The target is a DUF4286 family protein from Emticicia, or possibly one domain of it. Its site spans helices, strands and a loop, and mixes aromatic and aliphatic side chains with polar and charged ones.

Target sequence: MKKLALLLLIGFMAYQPSYAQKDAYVIMDIVKVKNGLWNEALYFFENNWKLYREDAIKQGIISSYKLLVNKADSVSNNIVLITEYPDSLSYRKSEENFRPILKKFRPNGPAYLNEKKRNDFMEIVVFNSYRVWTDDKEKRK

Starting minibinder, 67 residues forming two helices joined by a loop: MSLEELREIIREARAEVEEAFEEVLEKYGGGDLSALSPETMRVLQALLAVIQELKELEEEVEREMRR

Structure prediction before any mutation:
């Protein structure tokens, strides 16, 4: 192996170490409902997001989920979507584990209430991954 | 270059990044952000940050157009 190729590999590894928390296993999305289209937004999450998570719980892919609603928030924090994986490894395999679920329930893409699409009824404000620092249970079993 | 031309360039750039965001989200998560791997999630976070920067730049240009 040429010395230059080895240096590029080392440089590549060094330039990638600042990933978000590798030990994170809770995902939170914050969504603003647009254009007053609450029925469209809630339909979308209940008939896609929730549907997948009910199946994922049965398979042990995730531990829990929550969908939180604040219609009084006029700014940006209308819907909060929380998914908890059993551990960070399960989260790192999320695409692999959800792929058959997506194919099973929505092979042709998400279900919508009407002709409105995601960009019509919602704006993603923030989404991120988290490690649980503390809660009322030391470890989910 | 006029401010109107600059605004249009910024709008076009933002639209292309938004399209890329939606394409990645659909291909890898089926429209579901919480179903993505950390690597895919990081890509989408970066695209969203670029979208926000372009929105702010567009607003700044619009403000200059009103002077």
């Amino acid at each position: 192996m040429k010395k230059l190729a080895l240096l590029l590999l080392i440089g590549f590894m060094a330039y990638q170490p600042s990933y978000a928390q590798k030990d994170a296993y809770v995902i939170m999305d914050i969504v603003k409902v647009k254009n007053g289209l609450w029925n469209e937004a809630l339909y979308f999450f209940e008939n896609n997001w929730k549907l997948y998570r009910e199946d994922a719980i049965k398979q042990g892919i995730i531990s829990s989920y929550k969908l939180l609603v604040n219609k009084a928030d006029s700014v940006s924090n209308n819907i909060v979507l929380i998914t908890e994986y059993p551990d960070s490894l399960s989260y790192r395999k999320s695409e692999e584990n959800f792929r058959p679920i997506l194919k099973k329930f929505r092979p042709n893409g998400p279900a919508y209430l009407n002709e409105k699409k995601r960009n019509d009824f919602m704006e993603i404000v923030v989404f991120n991954s988290y490690r649980v620092w503390t809660d009322d249970k030391e470890k989910r079993k | 270059m006029s401010l109107e031309e600059l605004r249009e360039i910024i709008r076009e750039a933002r639209a292309e990044v938004e399209e890329a965001f939606e394409e990645v989200l659909e291909k890898y998560g089926g429209g579901d952000l919480s179903a993505l791997s950390p690597e895919t999630m990081r890509v989408l976070q970066a695209l969203l940050a670029v979208i926000q920067e372009l929105k702010e730049l567009e607003e700044e240009v619009e403000r200059e157009m009103r002077r």

All structures and binding effects here were computed, and it would take experiments to confirm them. Target residues are labelled as such, and all others belong to the binder.

As a result of E22→Q in the first helix and D32→S in the loop, predicted affinity decreased. Both changes removed a negative charge, but neither this variant nor the start could be placed reliably on the target, so no contact explained the loss.

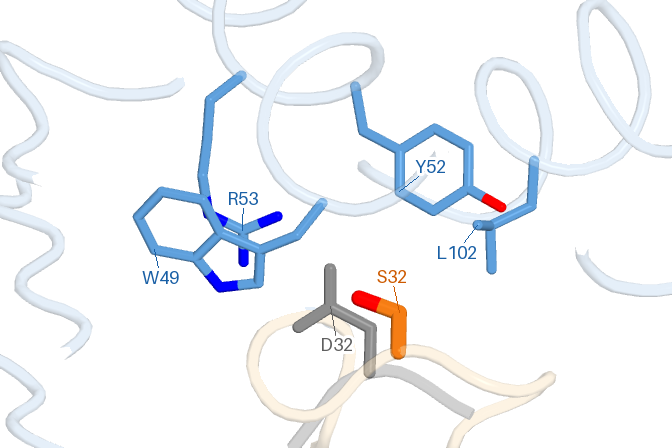
D32→S near target W49, Y52 and R53, with the old side chain gray, the new one orange and target residues blue. Each close-up shows one of several predicted models, with close polar atoms joined by dashes; the description keeps to bonds found in a majority of the models.

According to the prediction, the variant with L6→I and R42→N bound about as well as the start, which was retained. Neither I6 in the first helix nor N42 in the second made lasting contact with the target.

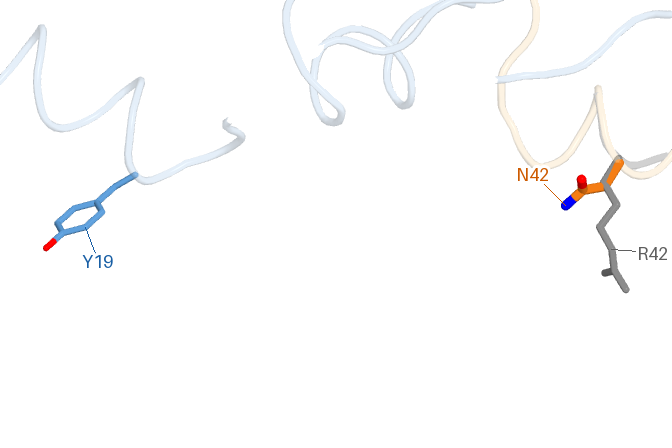
R42→N with target Y19.

If tested, F21→V with L44→F should come out behind the start. The first helix lost an aromatic ring and the second gained one, but without a dependable pose the cause remained unclear.

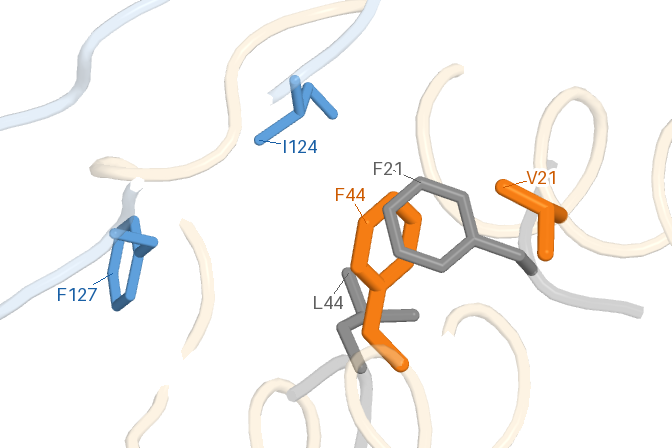
F21→V and L44→F with target I124 and F127.

Swapped into the start, A35→I and Q52→N greatly boosted predicted binding, and both were carried forward. The binder now had a defined pose, with loop residue I35 resting against target F98 and L102 and its backbone hydrogen bonding to target S94 and E95. N52, in the second helix, had no steady partner. Isoleucine plausibly filled a hydrophobic patch beyond alanine's reach, although the changes were never separated.

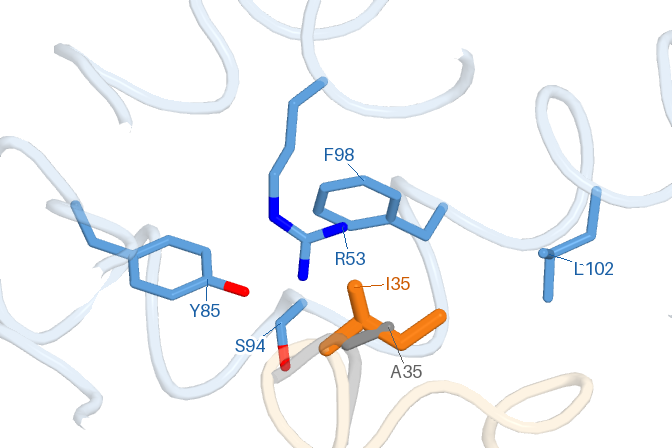
A35→I with target S94, F98 and L102.

Consider L36→P with S37→N. Relative to the best design so far, modelled affinity was lowered. P36 preserved the loop's backbone hydrogen bond to target S94. However, S37 had bonded to target E95 through both backbone and side chain, whereas N37 only grazed it, and the bond from T40 to that glutamate also disappeared. The smaller serine may have suited this polar network better.

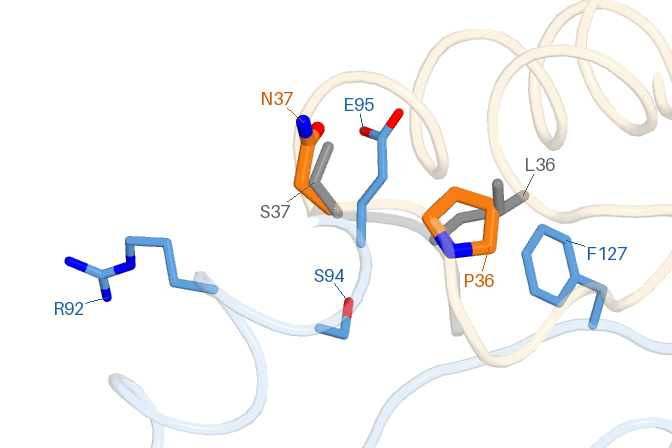
L36→P and S37→N with target S94 and E95.

As a result of E26→Y and L36→I, computed affinity decreased. In the first helix, Y26 lay against target N108, G109 and P110 and bonded to that loop's backbone, where glutamate had hardly reached. But I36 lost the backbone bond to target S94, perhaps because branching close to the main chain disturbed the binder's loop.

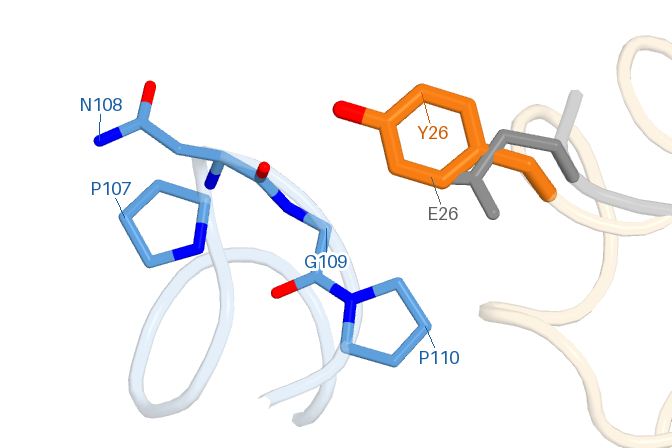
E26→Y with target N108, G109 and P110.

According to the prediction, the variant with D32→E and K55→L bound worse than the best design so far. E32 kept the salt bridge to target R53 but moved from target Y52 to target W49, while L55 gave up a salt bridge to target E123. L33 and S34 also lost contact with target D29, suggesting that the longer acid displaced its neighbours.

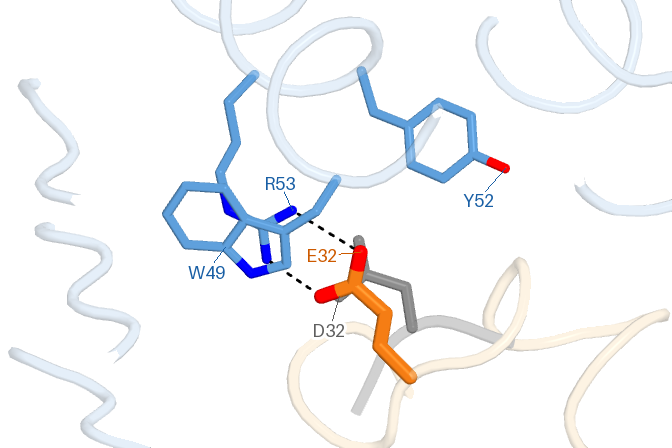
D32→E with target W49, Y52 and R53.

If tested, S34→N with I35→F should come out far behind the best design so far. S34 had touched target I27 and hydrogen bonded to target D29 and Y85, beside the hydrophobic contacts of I35. With both side chains enlarged, no reliable pose remained, possibly for lack of room.

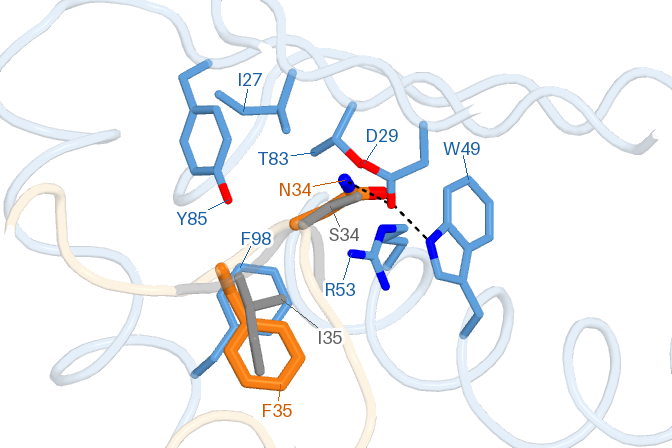
S34→N and I35→F with target I27, D29, Y85 and F98.

Swapped into the best design so far, L48→P and K55→A severely impaired predicted binding. The second helix lost both the packing of L48 against target I124 and the salt bridge from K55 to target E123. Proline cannot donate a backbone hydrogen bond, so it may also have distorted the helix.

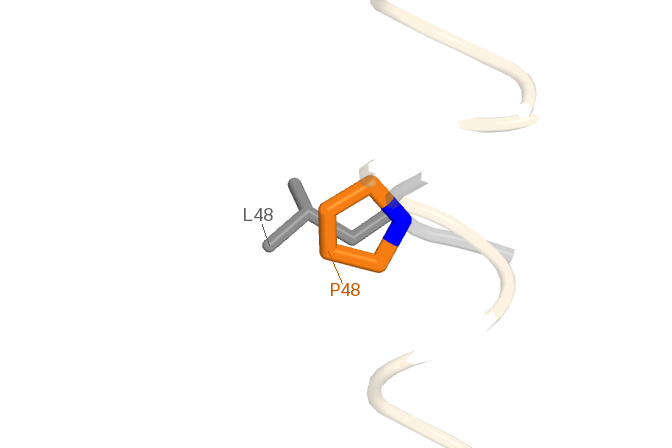
L48→P, with the old binder laid onto the new pose.

Consider L25→K with L36→V. Expected affinity was sharply lowered, and the binder could no longer be placed with confidence. L25 had packed against target R118, where lysine would bring two positive charges together. Valine, branched like isoleucine, may have disrupted the backbone bond from position 36 to target S94.

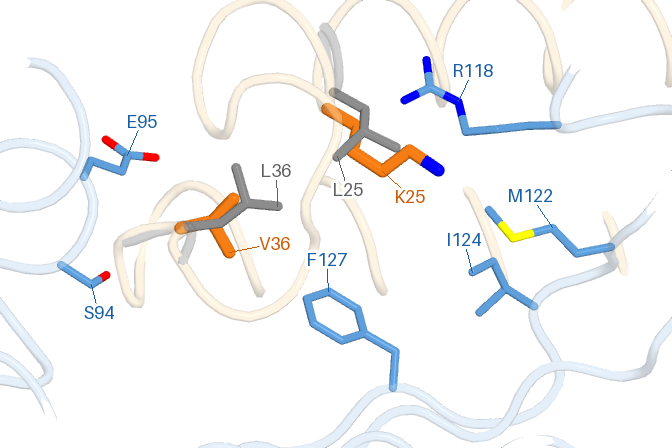
L25→K and L36→V with target S94, E95 and R118.

As a result of L33→F and S34→D, predicted affinity decreased. L33 had fitted against target D29, I124 and F127, but F33 kept only the isoleucine contact. D34 gained a hydrogen bond to target W49 and a salt bridge to target R53, yet sat close to the negative charge of target D29. Repulsion and poorer packing probably outweighed the new bonds.

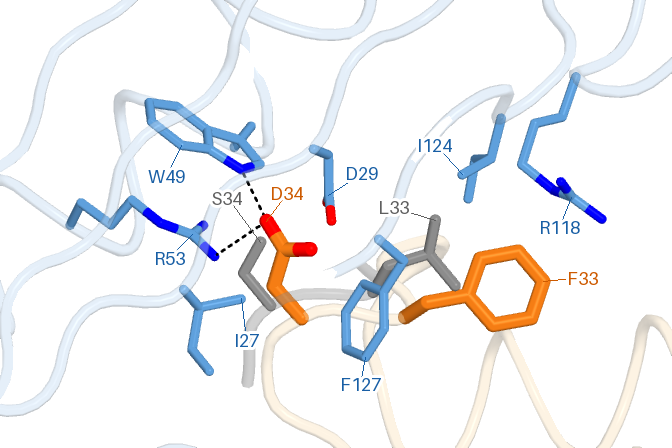
L33→F and S34→D with target D29, W49, R53 and I124.

According to the prediction, the variant with Y28→H and L36→P bound better, and it became the best design so far. In the first helix, H28 kept tyrosine's packing against target E95 and added a hydrogen bond to it. P36 only brushed target S94 and E95, but M41 and L44 gained packing against target I27 and F127, respectively. Those gains had also appeared in the earlier P36 variant, so a stiffer loop may have helped seat the second helix.

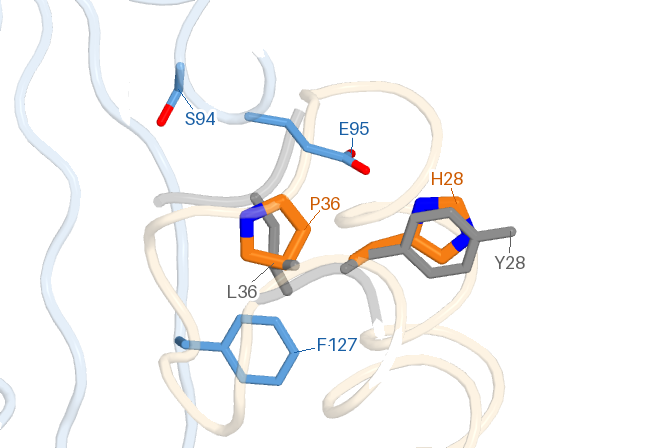
Y28→H and L36→P with target S94, E95 and F127.

If tested, D32→Y with P36→R should fall far behind the best design so far. Y32 traded the salt bridge with target R53 for packing against target R118, M122 and I124. R36 paired with target D29, while H28 lost its hold on target E95. The loop apparently rearranged at the expense of more useful contacts.

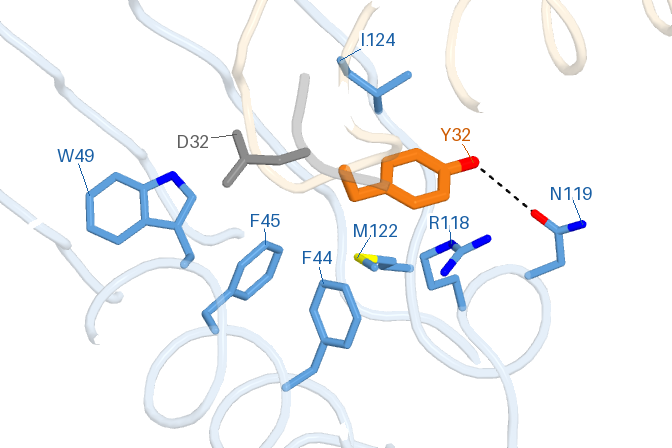
D32→Y with target R118, M122 and I124.

Swapped into the best design so far, E26→F and S34→G boosted modelled binding, and both were kept. Where glutamate had merely skimmed the surface, F26 rested on target P110, a common pairing of aromatic and proline rings. G34 gave up serine's contacts with target I27 and D29 but retained the backbone bond to target Y85. Glycine's flexibility may have let the loop settle, since S37 and T40 gained hydrogen bonds to target E95.

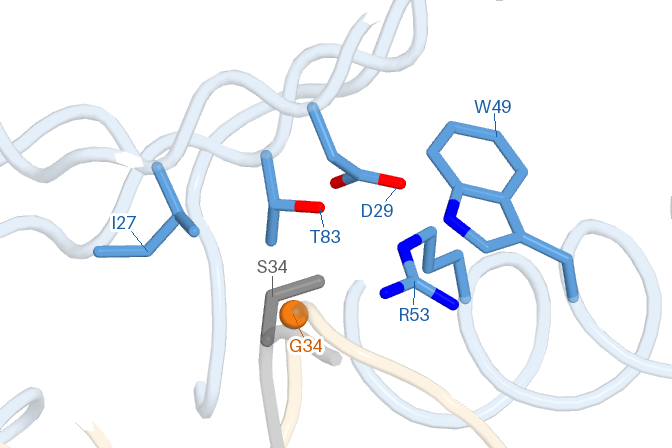
S34→G with target I27, D29 and R53.

Consider S37→N with K55→A. Relative to the best design so far, predicted affinity was greatly lowered. N37 lost serine's bonds to target S94 and E95, the binder shifted, and F26 left target P110. K55 had by then only grazed target E123, which made the loop change the likelier cause.

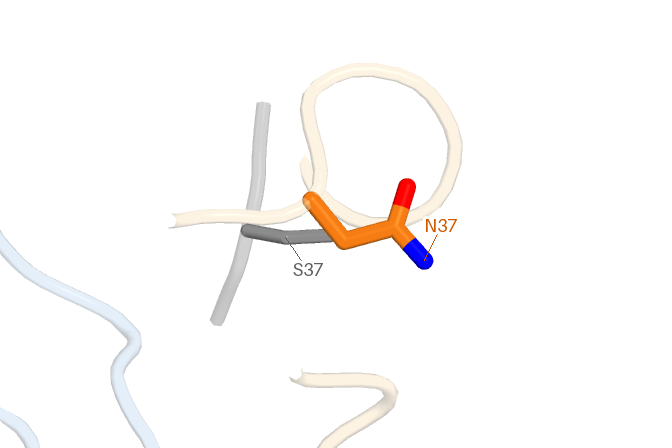
S37→N, with the old binder overlaid on the new pose.

As a result of G34→S and L57→A, computed affinity decreased. Serine recovered its contacts with target I27 and D29, but S37 and T40 lost hydrogen bonds to target E95. This supported a role for glycine, although position 57, which had no steady target contact, might have mattered for the fold.

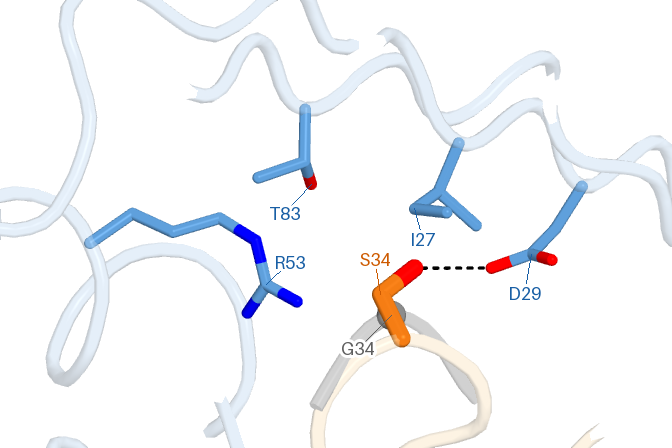
G34→S with target I27, D29 and T83.

According to the prediction, the variant with S37→N and E64→L bound worse than the best design so far. Position 64 made no lasting target contact either way. N37 still hydrogen bonded to target E95, but serine's backbone bonds were gone, as was the bond from T40, again suggesting that asparagine fitted poorly.

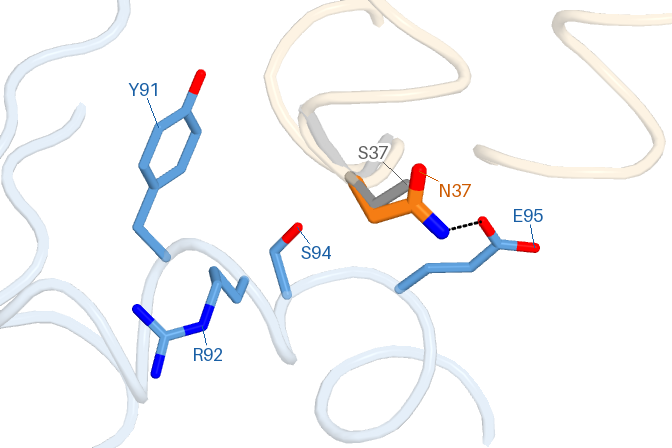
S37→N with target Y91, R92, S94 and E95.

If tested, Q45→F with L48→M should come out far behind the best design so far. In the second helix, Q45 had hydrogen bonded to target N128 and the backbone of target F127, whereas F45 could only pack against the latter residue. M48 kept contact with target I124 and added target F127, but extra hydrophobic contact apparently could not replace the amide's bonds.

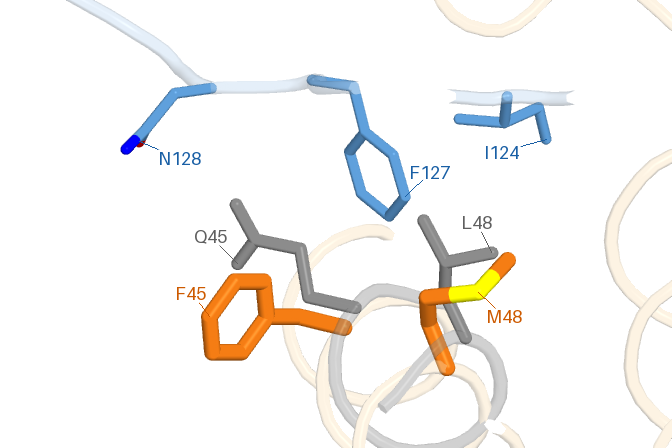
Q45→F and L48→M with target I124, F127 and N128.

The best design overall carried E26→F, Y28→H, S34→G, A35→I, L36→P and Q52→N. It had a confidently modelled interface and was predicted to bind far better than the start.

Final sequence: MSLEELREIIREARAEVEEAFEEVLFKHGGGDLGIPSPETMRVLQALLAVINELKELEEEVEREMRR

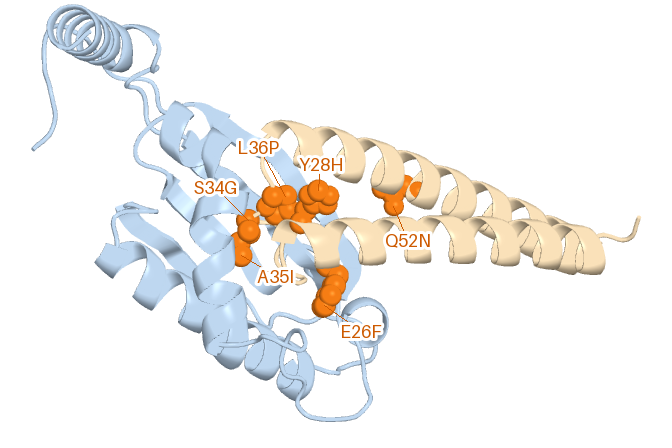
The final complex, with the target pale blue, the binder pale orange and side chains that differ from the start as orange spheres.

The predictions favored an interface centred on the binder's loop: aspartate at 32 for target R53, leucine at 33 for target I124 and F127, glycine at 34, isoleucine at 35 for target F98 and L102, and proline at 36. Around it, they favored hydrogen bond donors at H28, S37 and T40 for target E95, an acid at 22 for target R118, and an aromatic ring at 26 for target P110. Hydrophobic F21, M41, L44 and L48 covered the surface around target I124 and F127, with the amide of Q45 supplying hydrogen bonds.

Because changes came in pairs, individual preferences remained inferences. The predictions argued against larger side chains at 32 through 35, valine or isoleucine at 36, asparagine at 37, proline at 48, like charges beside target D29 or R118, and trading well-placed polar bonds for more packing.